The target was a Tex-like protein N-terminal domain-containing protein from Streptomyces, of which the sequence used may represent one domain. The site lay mainly on helices, together with a few loop residues.

Target sequence: MTTSIEGRIAEELGVRERQVKAAVDLLDGGSTVPFIARYRKEATEMLDDAQLRTLEERLRYLRELEDRRTAAGPEGPTRVRTTPVAQPAQPVREGESGKP

Starting antibody Fv: VH: EVQLQESGPSLVKPSQTLSLTCSVTGDSVTGDPWSWIRKFPGNKLEYMGYISPDGGTLYHPSLKSRISITRDTSKNQYYLQLNSVTTEDTATYYCASNQKPVWGAGTTVTVSS VL: DIVLTQSPATLSVTPGDSVSLSCRASQSIDDRLHWYQQKSHESPRLLIKYASQLESGIPSRFSGSGSGTDFTLSINSVETEDFGMYFCQQRYQKLRTFGGGTKLEIK

A model of the two together, with the target as the first chain:
Amino acid sequence: MTTSIEGRIAEELGVRERQVKAAVDLLDGGSTVPFIARYRKEATEMLDDAQLRTLEERLRYLRELEDRRTAAGPEGPTRVRTTPVAQPAQPVREGESGKP
Amino acid sequence: EVQLQESGPSLVKPSQTLSLTCSVTGDSVTGDPWSWIRKFPGNKLEYMGYISPDGGTLYHPSLKSRISITRDTSKNQYYLQLNSVTTEDTATYYCASNQKPVWGAGTTVTVSS
Amino acid sequence: DIVLTQSPATLSVTPGDSVSLSCRASQSIDDRLHWYQQKSHESPRLLIKYASQLESGIPSRFSGSGSGTDFTLSINSVETEDFGMYFCQQRYQKLRTFGGGTKLEIK
Repeated sequence: MTTSIEGRIAEELGVRERQVKAAVDLLDGGSTVPFIARYRKEATEMLDDAQLRTLEERLRYLRELEDRRTAAGPEGPTRVRTTPVAQPAQPVREGESGKP
Repeated sequence: EVQLQESGPSLVKPSQTLSLTCSVTGDSVTGDPWSWIRKFPGNKLEYMGYISPDGGTLYHPSLKSRISITRDTSKNQYYLQLNSVTTEDTATYYCASNQKPVWGAGTTVTVSS
Repeated sequence: DIVLTQSPATLSVTPGDSVSLSCRASQSIDDRLHWYQQKSHESPRLLIKYASQLESGIPSRFSGSGSGTDFTLSINSVETEDFGMYFCQQRYQKLRTFGGGTKLEIK
């Protein structure tokens, strides 16, 4: 991604990236949204409960998306013709390999 | 200034329960997630788990059946209990803040018959 | 779980040498990688936070770089007080994990 997960969340919430990073560090450390909103407002430069809930949801979603993307092994973009164990032996017309 | 100090026995027999105390000064035991970490004789570190400000816990999966982390807010202390220890639990045990770069000095526990 | 692989396991150097220590994560952890130093009979000391930010009070000869999966701790002109163990720790997940460590020792 050209934008980090924290940067993306900051843009979506309309806050500064450092506020998101501070909140992420607290969440990743085991603090809950109600605790952060009540007792760590200075650390997040005043993120409120609603912002923190959205941040937590978006963080989980974007991390899951990134984890799935990196877990997909590369097949090799040149999976070409020949064989697979699956070479459809091309006698008939098939959809083009590699077509989107 | 936040300070952490471990206390407890230095020798525990196999099959017994290891119990350690961390005394917290300069911060509240409910003010941070607080963790236990151990270092084995080979310089390997293992994060054992934490207790969060709301009292919830998270444990390393390999320890989940034997570990308990609790606290006493009136004494400003939190505790490690590790059941059914073996010689493989011989290590230096640290309490630490999960957020701040603060660690106790460590206490070495030997599990031996 | 996120596995951190540190290399080399041991690095033997003479004071004055410059060195680099590697930490590789089994998945992307953004910049959520901290570096600790632990000398004999001491507790770990934080050197670098968030991959590249020097902790207050740590000499400027220490620096960190990297993001994603590959991270490096660099020590420019090793001093005698720098010998000891170095650990990386990921903070991307609530269940923290540490690398296996690099021992920096005098040649």

All structures and binding changes described here were computational predictions, not experimental observations. Numbering is sequential along each chain; binder residues are marked VH or VL, and unmarked residues belong to the target.

Following VH P33S/VL R32L, predicted binding was far worse than for the starting design, which was kept. VH P33 had rested against G29 and G30, and VL R32 had formed a salt bridge with E6. The mutant could not be placed reliably, so either loss may have been responsible.

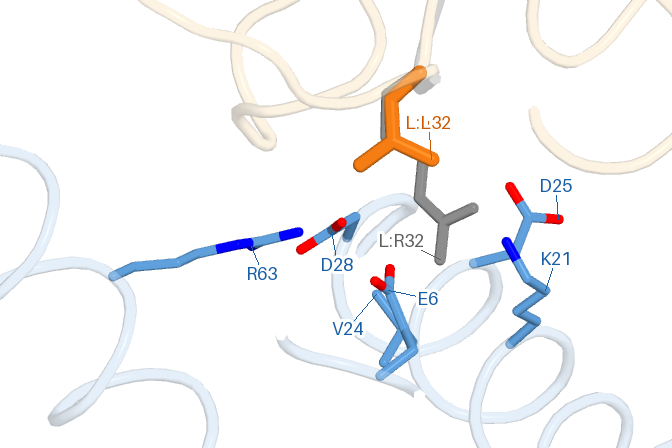
VL R32L is overlaid on the earlier pose near E6, K21 and R63, with the old side chain gray, the new one orange and target residues blue. Here and below, any dashes link polar atoms that lie close in one sampled model; a bond that most other predictions lack is treated as absent in the text.

The VL S28G/D30E/Y92W mutant was predicted to bind better and became the best design so far. In a shifted pose, VL W92 kept the tyrosine's packing and backbone hydrogen bond with R63, while adding packing against I5 and E66 and a hydrogen bond to D67. The larger indole probably spanned these helical residues more fully. VL G28 also gained a backbone hydrogen bond to T70 and VL E30 grazed I5, so no single substitution could be credited.

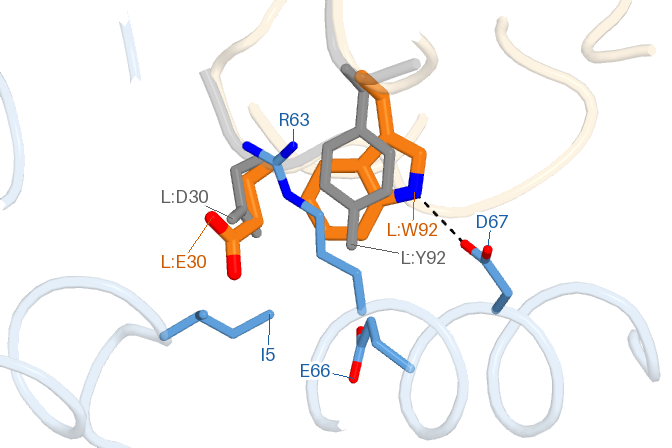
VL Y92W/D30E is shown with I5, R63, E66 and D67, the old binder overlaid on the new pose.

Incorporating VH P53L/N98E/Q99G sharply reduced predicted affinity and left no dependable pose. VH P53 had lain against F35, while the VH N98 and VH Q99 amides had hydrogen-bonded to the backbone of G29 and D25, respectively. Neither glutamate nor glycine offers a side-chain donor, which may have contributed.

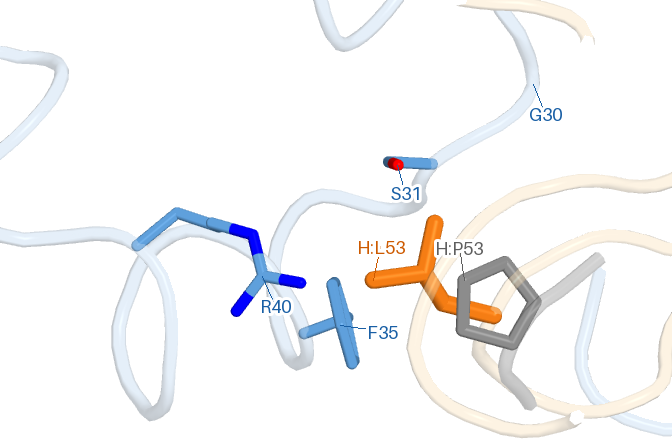
VH P53L is superimposed on the earlier pose beside F35 and R40.

For VH D54G/G55R/VL W92R, computed affinity fell far below that of the best design so far. VH G54 lost the aspartate's hydrogen bond and packing with T32, and VH R55 found no lasting partner. VL R92 gave up I5, E66 and D67 and set a positive charge beside R63, a probable source of repulsion.

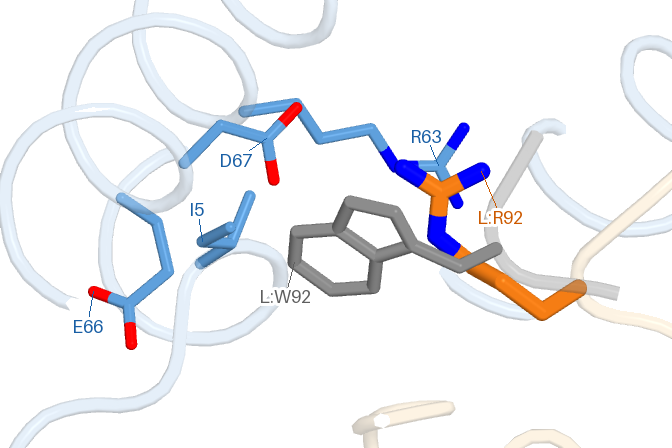
VL W92R is shown among I5, R63, E66 and D67.

Following VH D32E/D54E/Q99E, the target was predicted to be bound better, and all three substitutions were carried forward. VH E99 stayed against L26 but exchanged a hydrogen bond to the D25 backbone for a salt bridge with R40. VH E32 brushed R40, and VH E54 preserved the T32 contacts. Pairing R40 with an acid plausibly helped, although the pose also moved.

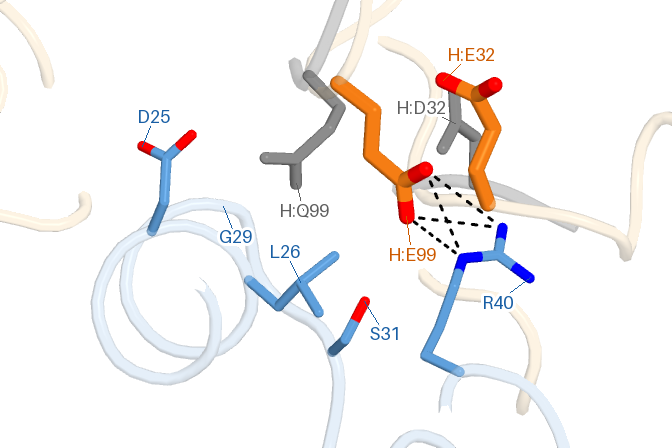
VH Q99E/D32E is shown with D25, L26 and R40.

The VL R32H/Y50E mutant bound better in the prediction and became the best design so far. VL R32 had formed salt bridges with E6, D25 and D28 but lay near the positive K21 and R63; the smaller histidine hydrogen-bonded to E6, perhaps easing repulsion. VL E50 lost the tyrosine's packing with K21 and D25 and its hydrogen bond to D25, leaving like charges close together. The contacts therefore did not readily explain the gain.

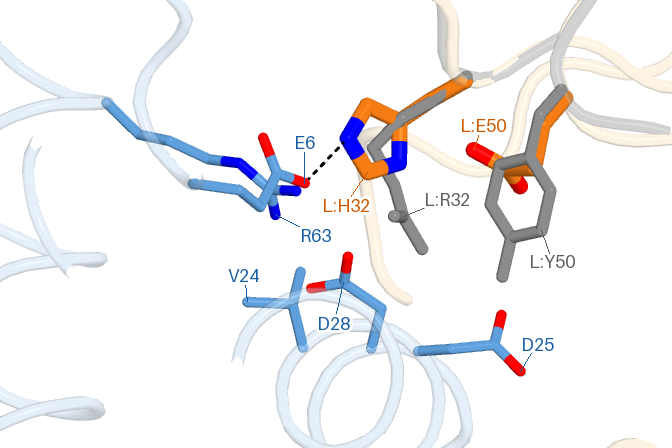
VL R32H/Y50E is shown with E6, D25, D28 and R63, the old binder overlaid on the new pose.

Introducing VH E99W/VL G28S/K94M greatly lowered predicted affinity, and no reliable complex emerged. Tryptophan could not reproduce the salt bridge from VH E99 to R40, and its bulk may have fitted poorly beside L26. The contacts of VL G28 with T70 and VL K94 with D28 were also at stake.

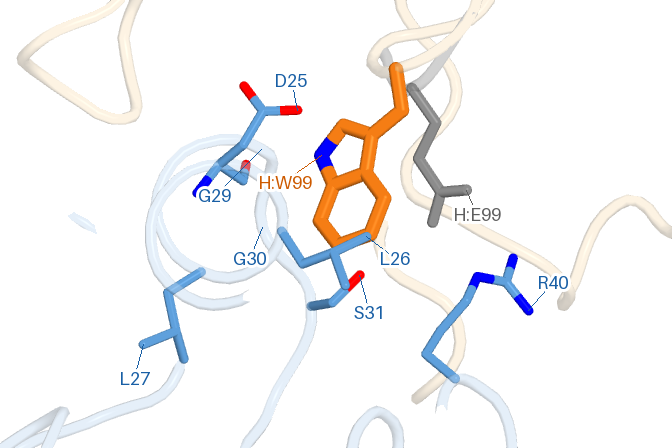
VH E99W is overlaid on the earlier pose near D25, L26 and R40.

With VH Y50G/S52Y/VL G28T, modelled affinity was much diminished, and the binding geometry was uncertain. VH Y50 had packed against G30, which VH S52 only skimmed, and VL G28 had bonded to T70. Relocating the aromatic ring may have left a gap at one position and crowded the target loop at the other.

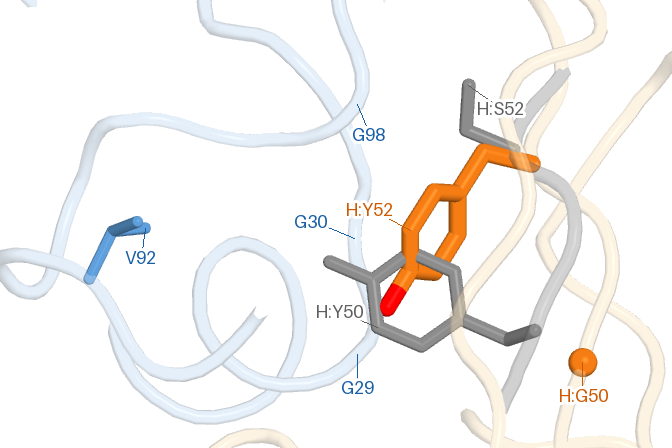
VH S52Y/Y50G is shown with G29 and G30.

Following VH E99Q/VL W92Y, the target was predicted to be bound worse. VH Q99 hydrogen-bonded to D25 instead of pairing with R40, and VL Y92 retained only packing against R63. Both were returns to starting residues, suggesting that the glutamate, the tryptophan or both had contributed to the earlier gains.

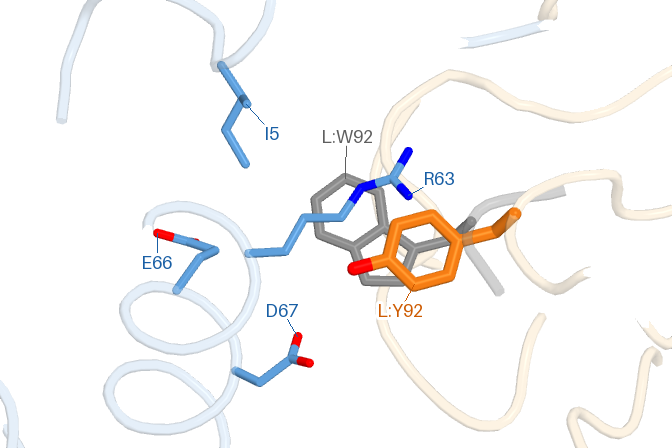
VL W92Y is shown beside I5, R63, E66 and D67.

The VH G31M/P33N/VL E30G mutant was computed to bind worse. VH M31 added packing with F35 and Y39, and VH N33 replaced the proline's packing with hydrogen bonds to S31 and the G29 backbone. VL G30, however, lost the glutamate's hold on S4 and I5, and VL hydrogen bonds to D67 and T70 disappeared as the pose shifted. The new contacts apparently did not compensate.

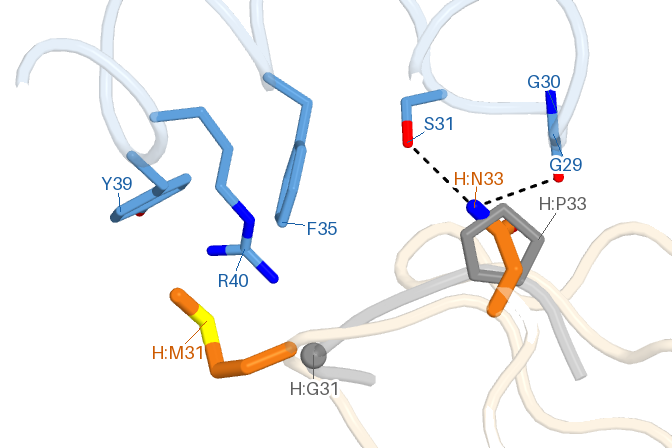
VH P33N/G31M is shown with G29, S31, F35 and Y39.

Incorporating VH E32D/VL G28S/W92Y strongly reduced predicted affinity, even though VH D32 gained a salt bridge with R40. VL S28 scarcely reached T70, and VL Y92 kept only its R63 packing. The altered pose also drew VL E30 away from S4 and brought VH K100 near the like-charged R40, so the cost may have been spread across both chains.

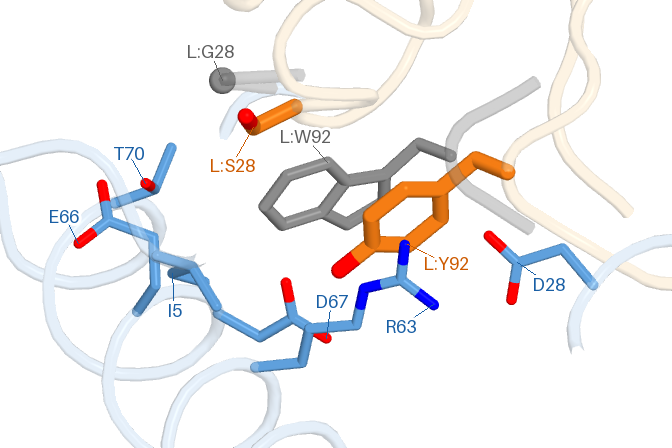
VL W92Y/G28S is shown with I5, R63, D67 and T70.

For VH Y59F/VL H32Y/R96S, expected affinity dropped steeply, with no trustworthy pose. VH Y59 had made no stable contact, and VL R96 had only grazed D28 and G29. A larger ring in place of VL H32 might have disrupted the hydrogen bond to E6, but the cause remained unresolved.

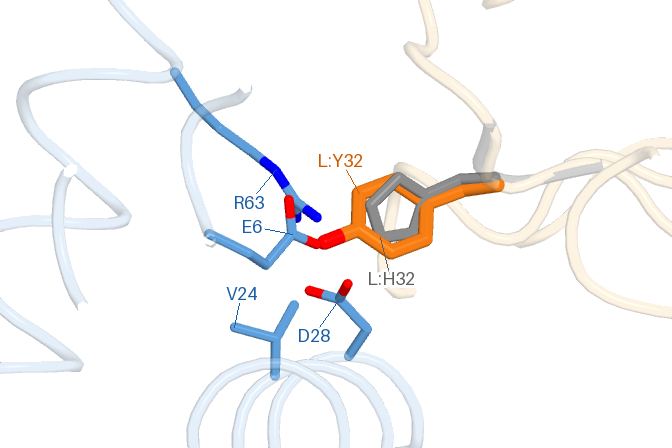
VL H32Y is superimposed on the earlier pose near E6, V24, D28 and R63.

Following VH P33S/E54S, predicted binding was far worse, and the Fv could not be positioned with confidence. The original residues had covered G29, G30 and T32, and two small serines probably supported this loop poorly. Every mutant that replaced VH P33 had lost ground, although each also carried other substitutions.

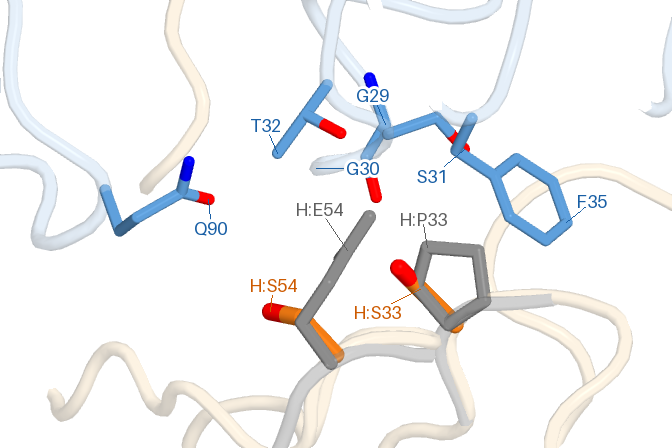
VH E54S/P33S is overlaid on the earlier pose beside G29, G30 and T32.

The VH E32Q/VL G28R/R91M mutant was predicted to bind worse. VL R28 gained a salt bridge with E66 and lay against T70, while VH Q32 remained marginal at R40. VL M91 lost the arginine's salt bridge with D25, which may have mattered more than the new ion pair.

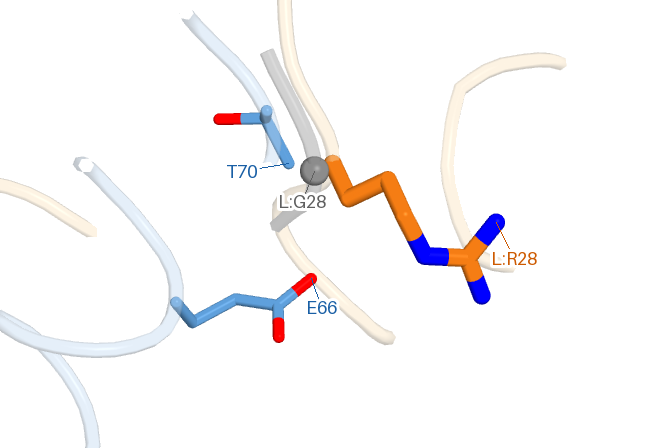
VL G28R is shown with E66 and T70.

Introducing VL H32R/W92Y greatly weakened computed binding. VL R32 exchanged the E6 hydrogen bond for salt bridges with D25 and D28, but again approached R63. VL Y92 kept hydrogen bonds to R63 and D67 yet no longer packed against I5 or E66, and VL E30 lost contacts with S4 and I5. Reduced packing and charge repulsion may both have counted.

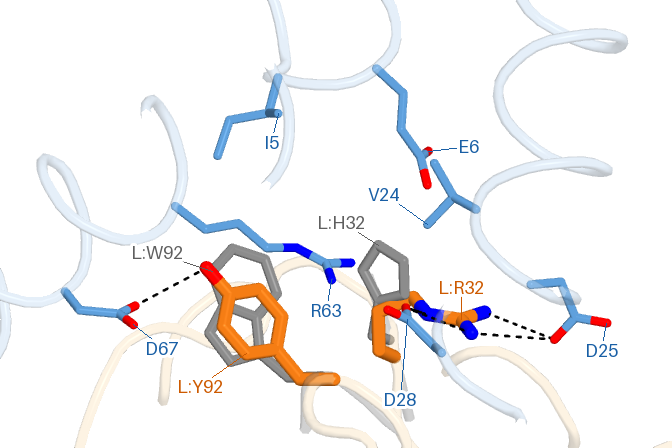
VL W92Y/H32R is shown with I5, E6, D25, D28, R63 and D67.

With VL G28S/L95I, predicted affinity was about unchanged, and the substitutions were not adopted. VL S28 rested against T70 in place of the glycine's backbone hydrogen bond, and neither residue at VL position 95 engaged the target steadily. VL G28S was therefore unlikely, by itself, to explain the large losses in earlier mutants containing it.

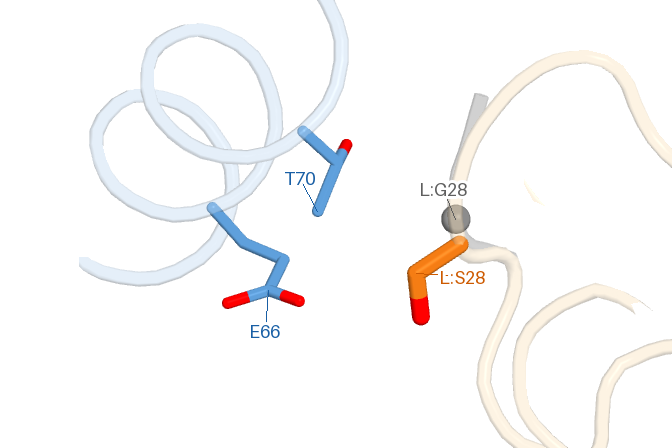
VL G28S is shown beside E66 and T70.

Following VH E99Q/VL G28S/W92Y, the target was expected to be bound worse. VH Q99 again traded the R40 salt bridge for hydrogen bonds to D25, VL Y92 kept only R63 packing, and VL S28 had no steady partner. The outcome resembled that of VH E99Q/VL W92Y, consistent with a minor role for the serine.

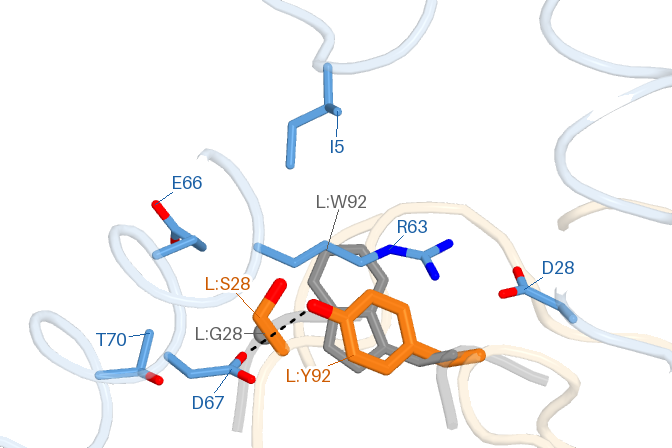
VL W92Y/G28S is shown among I5, R63, E66, D67 and T70.

The best design overall combined VH D32E/D54E/Q99E with VL S28G/D30E/R32H/Y50E/Y92W. It was predicted to bind far better than the starting Fv, with a confidently modelled interface.

Final design: VH: EVQLQESGPSLVKPSQTLSLTCSVTGDSVTGEPWSWIRKFPGNKLEYMGYISPEGGTLYHPSLKSRISITRDTSKNQYYLQLNSVTTEDTATYYCASNEKPVWGAGTTVTVSS VL: DIVLTQSPATLSVTPGDSVSLSCRASQGIEDHLHWYQQKSHESPRLLIKEASQLESGIPSRFSGSGSGTDFTLSINSVETEDFGMYFCQQRWQKLRTFGGGTKLEIK

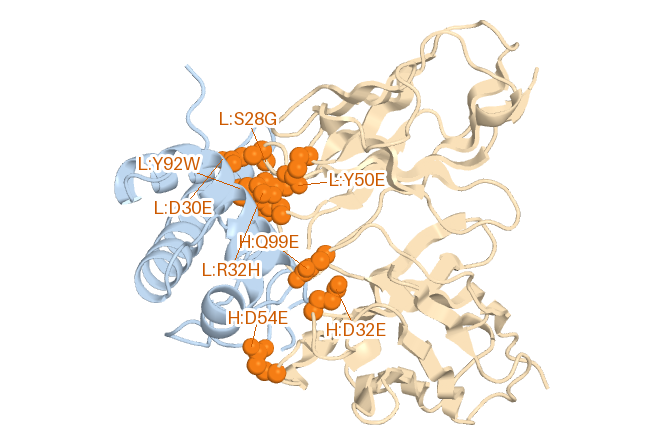
The whole final complex is shown with the target pale blue, the binder pale orange and side chains differing from the start as orange spheres.

Overall, the predictions favored tryptophan at VL 92, spanning I5, R63, E66 and D67, and glutamate at VH 99, lying against L26 and pairing with R40. They also favored histidine at VL 32 facing E6, arginine at VL 91 for D25, and glutamate at VL 30 against S4 and I5. Around G29 to F35, the preferred designs kept the rings of VH P33, VH Y50 and VH P53, the amide of VH N98 and a hydrogen-bonding acid at VH 54. VL 28 accepted glycine or serine. Because substitutions were always made in groups, these preferences remained inferences. The predictions argued against placing arginine near R63, replacing the VL 92 indole, stripping side chains from around the G30 loop, or giving up established packing for additional salt bridges.